# A nanobody against a DUF364 protein

An asparagine on a loop of the target, a DUF364 domain-containing protein from Bacteroidota, lies against framework, CDR2 and CDR3 residues of our starting nanobody. Nearby helices and the target's C-terminal tail complete the site.

Target: MVAHKTYEILKKTLQQKLNDLYIEDVVVGMHMTAVKLNDQSYGVASTIDASEIFCPKKDRDYGEFTPTKIKGKKVTELFETTKQSNIISTLKIAVLNAISSNIIANSNYIVHNNTDPYDLLDLSQPKTVTIVGAFQSYIKKFAKTHHKLFVLELNENALNEDQKEYFVPASDFQKVLPSSDIVIITGLTIVNNTIEGLLSSVQKNTKVIVTGPSSSMIPDVLFENNVNYIGAVRVTDGKKFFEVVGQGGHGYHLFYYCAEKICIVNEKQ

Starting nanobody: DVQLQESGGGLVQAGGSLRLSCAASGSSLIFIGQGWWRQAPGKEREFVARIFSTGGITLADSVKGRFTISIDSAENTLALQMNRLKPEDTAVYYCFALALVSYWGQGTQVTVSS

Backbone model:
């Protein structure tokens, strides 16, 4: 699992420093969840849509991560808990992204500043493009063009009426991914652990993008799985970042006020 | 504190080979990744090769098929085997390693004469 493998890499590298990291602040917004760690790093992940999940009364006990108890919890406690919930899964990704932010900033990964992965694609010839998750910005770029477009989603209602012709049920990913030239995958698939199944269906020559608020962790595991470009978030103003997330902001508002788009590039042989 | 030291540079004729080594000293860090960059006179520093902690390897297009990166587990050293060297490979070669921050060596000169 991408998140677990990424945590294990960071655990080995940080050693005792990991034991000293804790969640200093957290905001669970309508669209995104943000954390601040005591080393002043910030991380974000997409909030899992609760409207898709019925929560029985027995599953409302999150243990040490129950509302009001999240601040002050150690990073190690978060990854060692046996409790399962959407908020715990979201917090894990936000924390990985926070820890990763300082490493990426001081790294020699190949990073393009102020760049969307789309800007790096070769679109001079018609392509078969599959988008996993209803990214409006990407759908609009490929819809009504000479490119062939598929949009994998759970529910066709995630698409506008004029986009429903591109809909493919997410369960049918094996019908479209093997023939795709370009695959664009939401970072939410890292949060819900579906990304590995998707990547196993992609050809070696396919250009694979993983992008969104949840995809800002160190790229090593994704690059090993043949991901080519990662669209990530670099927080530039942490205080404003918390305000935007807490007040219902989208990715547009993050990039307008308090964050930069970056693209991390795999230079695989 | 971690220090990186390159060795194995020198003068070689075109078509020849060199093997660069990089030793880490100081604290026992486990690196996320390690590799090589180079800088020719008057040029920007450019990527040469990287090995990730997962074992994945990335090489710059200009060196694919000619250079090999490896870690010698017995010596715990990073190596760059450079074959079929060309005059355009002439540069200072810098070892790097990534943990919480990047560490860089002081560089070793490689000169390829025609």
């Amino acid at each position: 699992m991408v998140a677990h493998k990424t945590y294990e890499i960071l655990k080995k590298t940080l050693q005792q420093k990991l034991n000293d990291l804790y969640i200093e602040d957290v905001v669970v917004g309508m669209h995104m969840t943000a954390v601040k760690l005591n080393d002043q790093s910030y991380g974000v992940a997409s909030t899992i849509d609760a409207s898709e999940i019925f929560c029985p009364k027995k599953d409302r006990d999150y243990g040490e991560f129950t509302p009001t108890k999240i601040k002050g919890k150690k990073v190690t406690e978060l990854f060692e808990t046996t409790k399962q919930s959407n908020i715990i899964s979201t917090l894990k990704i936000a924390v990985l992204n926070a820890i990763s932010s300082n490493i990426i900033a001081n790294s020699n990964y190949i990073v393009h500043n102020n760049t969307d992965p789309y800007d790096l694609l070769d679109l001079s010839q018609p392509k078969t493009v599959t988008i996993v998750g209803a990214f409006q910005s990407y759908i609009k770029k490929f819809a009504k063009t000479h490119h062939k477009l598929f949009v994998l989603e759970l529910n066709e209602n995630a698409l506008n009426e004029d986009q429903k012709e591109y809909f493919v049920p997410a369960s049918d990913f094996q019908k479209v991914l093997p023939s795709s030239d370009i695959v664009i995958i939401t970072g939410l698939t890292i949060v819900n652990n579906t990304i590995e199944g998707l990547l196993s269906s992609v050809q070696k020559n396919t250009k694979v993008i993983v992008t969104g608020p949840s995809s800002s962790m160190i790229p090593d595991v994704l690059f090993e799985n043949n991901v080519n470009y990662i669209g990530a978030v670099r927080v530039t103003d942490g205080k404003k970042f918390f305000e935007v997330v807490g007040q219902g902001g989208h990715g547009y508002h993050l990039f307008y006020y308090c964050a930069e788009k970056i693209c991390i590039v795999n230079e695989k042989q | 504190d971690v220090q990186l030291q390159e060795s194995g540079g020198g003068l070689v004729q075109a078509g020849g080979s060199l093997r660069l080594s990089c030793a880490a000293s100081g604290s026992s860090l486990i690196f996320i990744g390690q590799g090589w960059w180079r800088q020719a006179p008057g040029k920007e520093r450019e990527f040469v090769a990287r090995i990730f902690s997962t074992g994945g390897i990335t090489l710059a297009d200009s060196v694919k098929g000619r250079f090999t990166i490896s870690i010698d587990s017995a010596e715990n050293t990073l190596a760059l085997q450079m074959n079929r060297l060309k005059p355009e490979d002439t540069a200072v070669y810098y070892c790097f390693a990534l943990a919480l921050v990047s560490y860089w060596g002081q560089g070793t000169q490689v000169t390829v004469s025609s």

Numbering runs sequentially along each chain, without an antibody scheme. All structures and outcomes here are computed, not measured. Each round changes the binder and compares it with the reference, the best design so far.

## CDR3 and its neighbours

We begin with L98I. The binder's L98 rests against target I103, S107 and Y109. Relative to the reference, the change makes a much poorer predicted binder. No reliable pose emerges. Isoleucine matches leucine in size but branches closer to the backbone, so shape probably matters here.

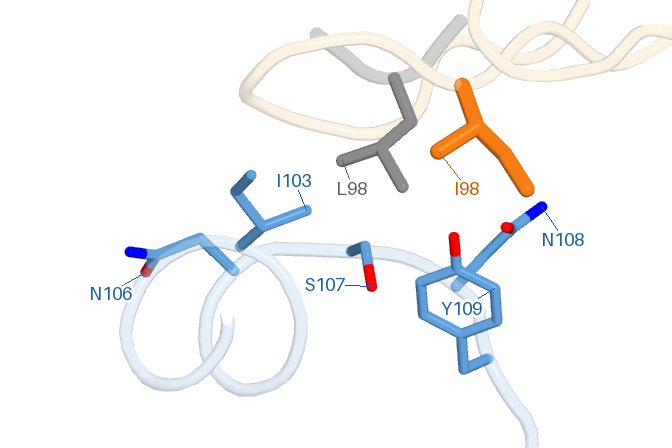
L98I beside target I103, S107 and Y109, with the old side chain gray, the new one orange and target residues blue. Each close-up shows one of several predicted models, with close polar atoms joined by dashes; the discussion ignores those that don't recur across predictions.

Next comes F31A+S53T+F96W. Binder F31 and S53 only graze target T13 and I9, respectively, while F96 lies against the target's loop asparagine, N108. Grafting these changes onto the reference greatly loosens its modelled grip. The variant has no dependable placement, and we cannot single out a cause.

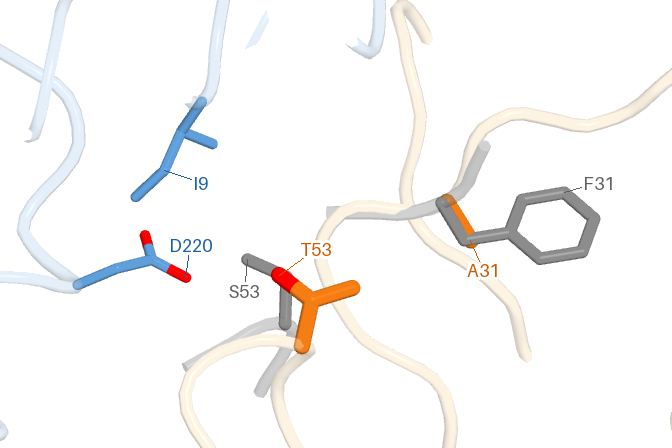
S53T and F31A laid onto the earlier design's pose, with target I9 and D220.

Now consider A99H, where the alanine just brushes target T13 and I103. The predicted call is greatly enhanced binding, and this becomes the reference. H99 lies against target T13 and hydrogen-bonds to its backbone, though binder L100 loses touch with target K17. The ring probably fills unused space while supplying a polar partner for the backbone.

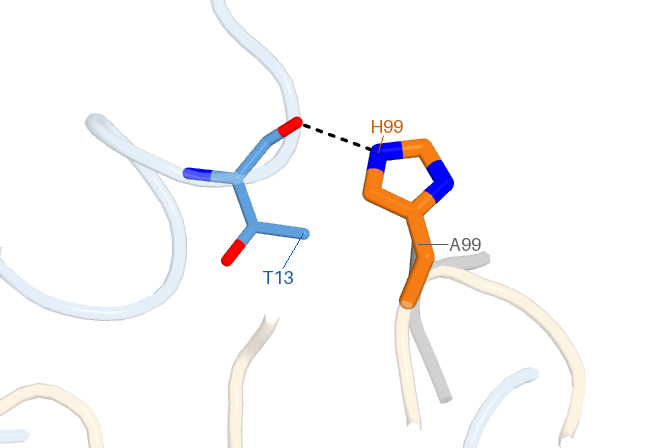
A99H beside target T13.

## The helical face and CDR2

In I30W+F52Y, binder I30 starts against target K12, and F52 against target D220 and E224. With both changes, the target is expected to find an essentially unchanged partner, so the reference stays. W30 spreads across target I9, K12 and T13, and Y52 keeps the same neighbours. Elsewhere, binder L100 gains target T13, while I32 loses target I218 and T54 loses target I9. Gains and losses may cancel.

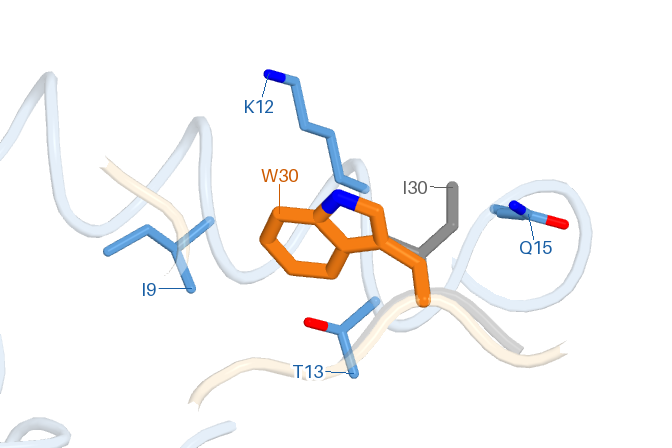
I30W with target I9, K12, T13 and Q15.

F52N+F96K+H99S replaces the binder rings that meet target D220 and E224, N108, and T13, respectively. Relative to the reference, the result is a far poorer binder in the model. No trustworthy pose remains. Losing so much flat packing surface is a plausible cause, but the changes cannot be separated.

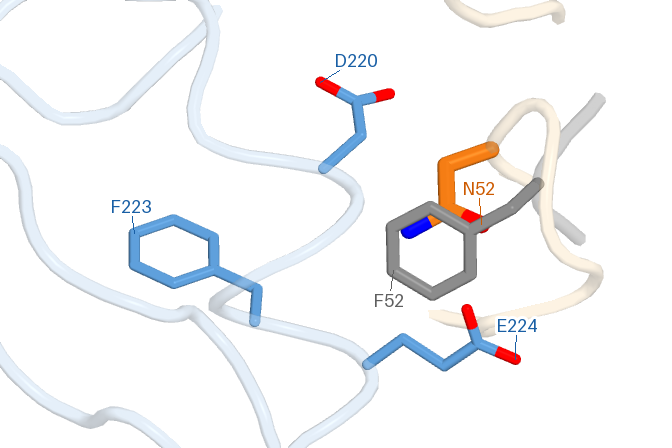
F52N near target D220, F223 and E224.

F52D+L98F alters the ring beside target D220 and E224 and the leucine beside target I103, S107 and Y109. Grafting the pair onto the reference sharply loosens its predicted grip. Again the placement is uncertain. Aspartate may be repelled by the two acids, phenylalanine may crowd the leucine's space, or both.

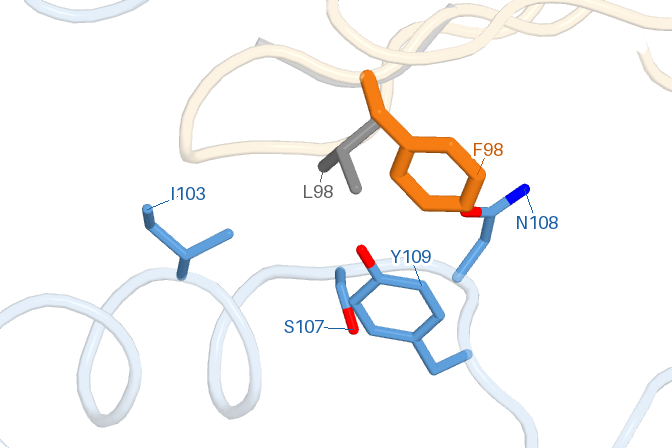
L98F laid onto the earlier design's pose, with target I103, S107, N108 and Y109.

## The target's tail

T58A trims a CDR2 threonine that touches target K268. The computed call is about the same binding, and the change is not kept. A58 touches target E267 and K268, and nearby contacts reshuffle: binder F52, for example, trades target E224 for F223 and K268. Threonine's hydroxyl and methyl groups appear dispensable.

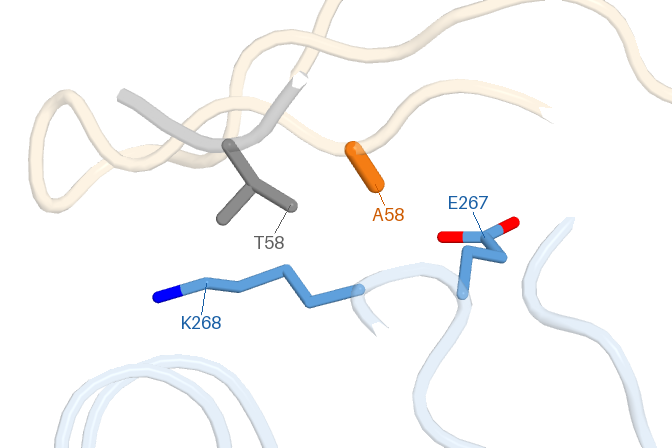
T58A beside target E267 and K268.

## Around CDR3 and CDR1

L98G removes the side chain lying against target I103, S107 and Y109. If it is engineered in, the target is predicted to find a much looser partner. There is no convincing pose. Glycine probably leaves a gap and a more flexible loop. Together with L98I, this suggests that the site needs both leucine's bulk and its shape.

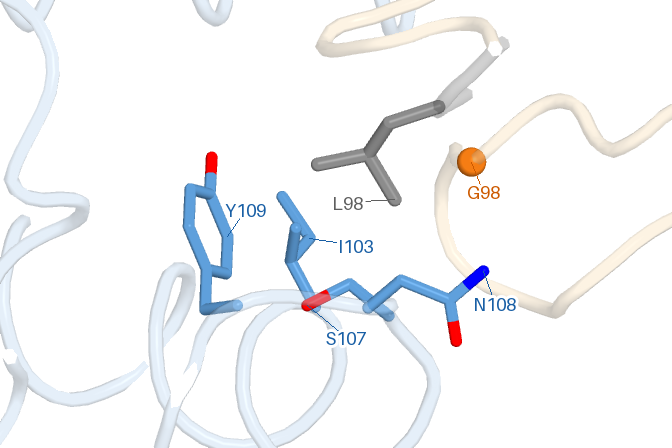
L98G with target I103, S107, N108 and Y109.

H99L replaces the histidine that contacts target T13 and hydrogen-bonds to its backbone. Relative to the reference, it makes a far poorer modelled binder. The complex cannot be placed with confidence. Leucine cannot form that bond, but neither could the original alanine, which did give a pose, so leucine's branched bulk may also fit badly.

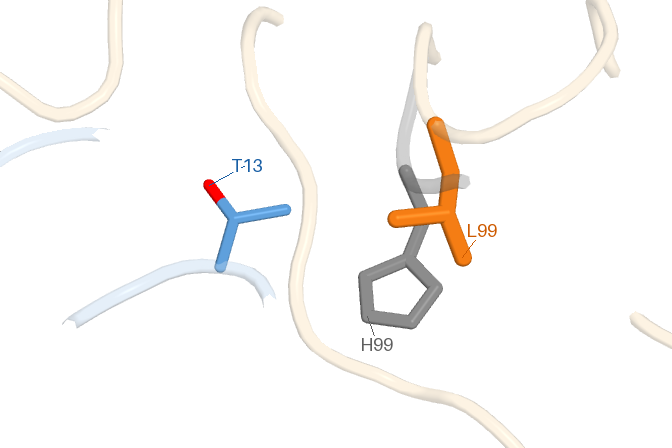
H99L beside target T13.

F31W enlarges a CDR1 ring that hardly reaches target T13. Grafting it onto the reference greatly weakens the expected grip. No reliable pose results, and the contacts do not explain why. Perhaps F31 supports the shape of its own loop.

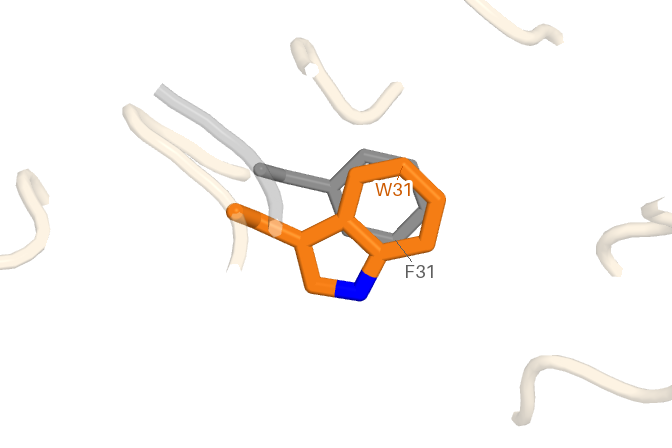
F31W, with no target residue close enough to be drawn.

## The acidic patch and the interface edges

In F52H+V101L, binder F52 starts against target D220 and E224, and V101 against target N106. The predicted call is strongly reduced binding. Yet H52 hydrogen-bonds to target D220, L101 still meets target N106, and binder L100 regains target K17. The new bond may not repay the lost phenyl packing, or the larger residue at 101 may be responsible.

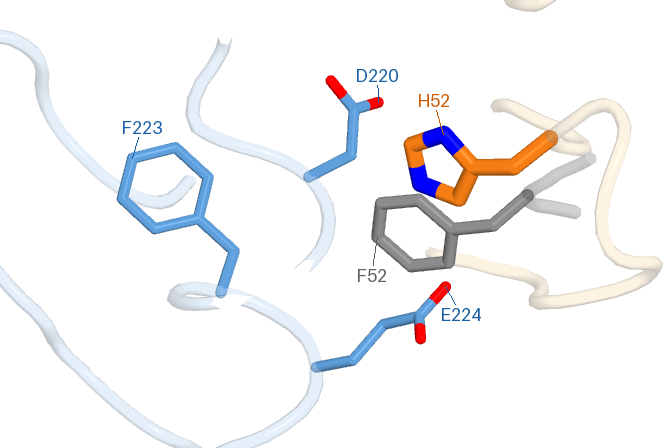
F52H near target D220, F223 and E224.

Next is F52Y+S53L+L100E. Binder F52 lies on target D220 and E224, S53 skims target I9 and K12, and L100 touches target L14 and I103. With these changes, the target is expected to find a tighter partner, and the variant becomes the reference. Y52 keeps its neighbours, while L53 settles against target I9 and K12. E100 lies along target L14 and K17, forming a salt bridge with the lysine, and binder R50 gains target E267. Added nonpolar packing and charge pairing could both help, though neither is tested alone.

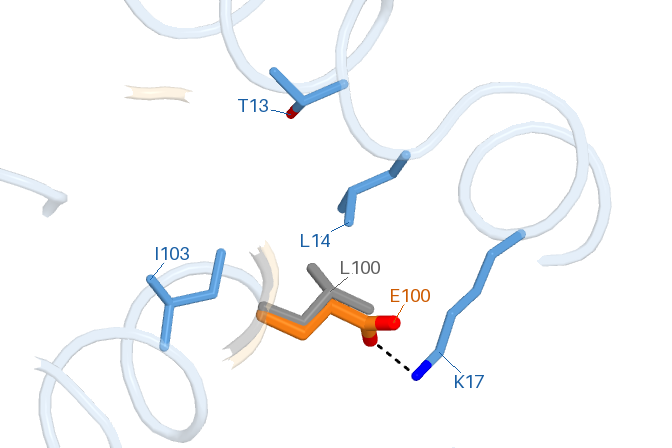
L100E with target T13, L14, K17 and I103.

G56S adds a side chain where the binder's glycine scarcely meets target E224. Relative to the reference, it makes a roughly equivalent predicted binder and is not kept. S56 hydrogen-bonds to target E224, while binder T54 shifts from target I9 to E224. A new hydrogen bond may do little more than replace one to water.

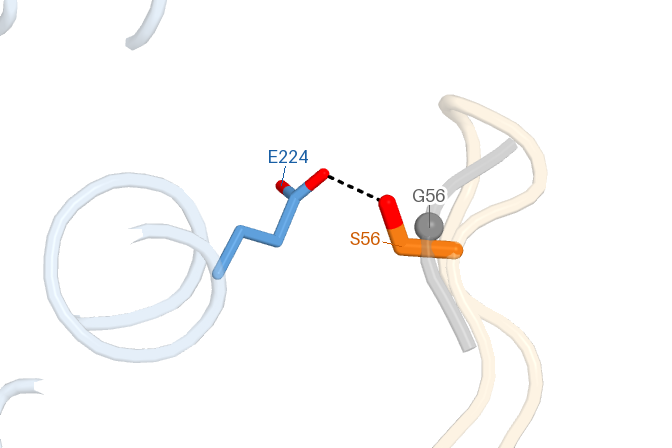
G56S beside target E224.

In I30T+S102V, binder I30 touches target K12. Binder S102 lies along target S107 and N108, hydrogen-bonding to the side chain and backbone of N108 and pairing backbone to backbone with target N106. Grafting both changes onto the reference improves its modelled grip, and they are kept. T30 touches target K12 and T13. V102 loses the bonds to N108 but retains the packing and backbone pairing. Valine favors extended backbones and may steady that pairing, although T30 could equally account for the gain.

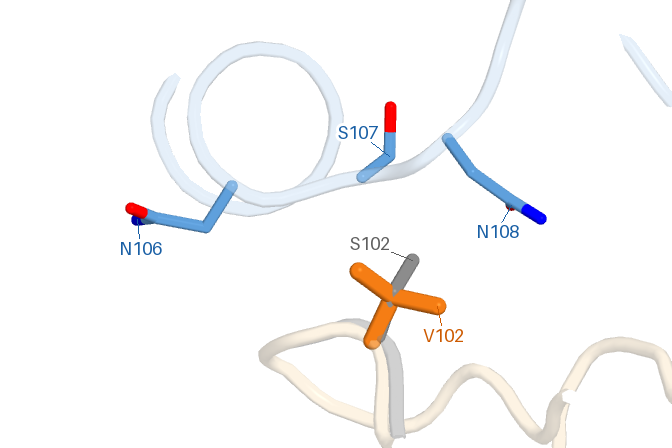
S102V with target N106, S107 and N108.

## What the target asks of a binder

The best design carries I30T+F52Y+S53L+A99H+L100E+S102V. Its predicted interface is confident, and it is expected to bind far better than the starting nanobody.

Final nanobody: DVQLQESGGGLVQAGGSLRLSCAASGSSLTFIGQGWWRQAPGKEREFVARIYLTGGITLADSVKGRFTISIDSAENTLALQMNRLKPEDTAVYYCFALHEVVYWGQGTQVTVSS

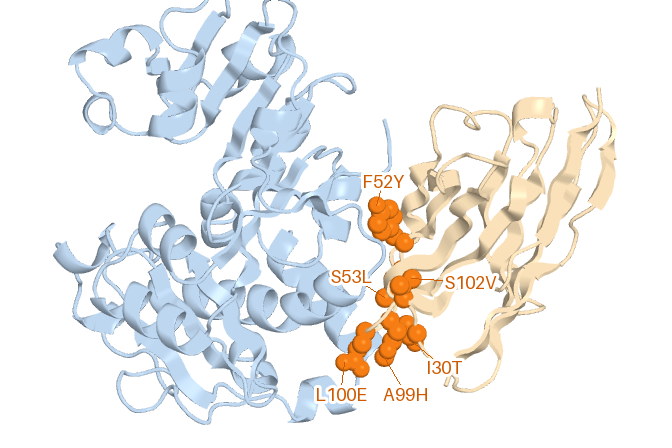
The final complex, with the target pale blue, the binder pale orange and side chains that differ from the start as orange spheres.

The predictions most clearly favor two CDR3 residues: leucine at 98, against target I103, S107 and Y109, and histidine at 99, bonded to the backbone of target T13. The best design also keeps binder I32 on the target's hydrophobic helical patch, R50, F96 and W104 around target N108, and the backbone of 102 paired with target N106. These contacts are not tested individually.

From combined changes, the predictions more tentatively favor phenylalanine or tyrosine at binder position 52 over the acidic patch, leucine at 53 against target I9, glutamate at 100 facing target K17, and threonine at 30 with valine at 102. Positions 56 and 58 tolerate the small residues tried.

They disfavor isoleucine or glycine at 98, leucine at 99 and tryptophan at 31. Asparagine, aspartate and histidine at 52, and replacements of F96, also warrant caution, though each appears only alongside other changes.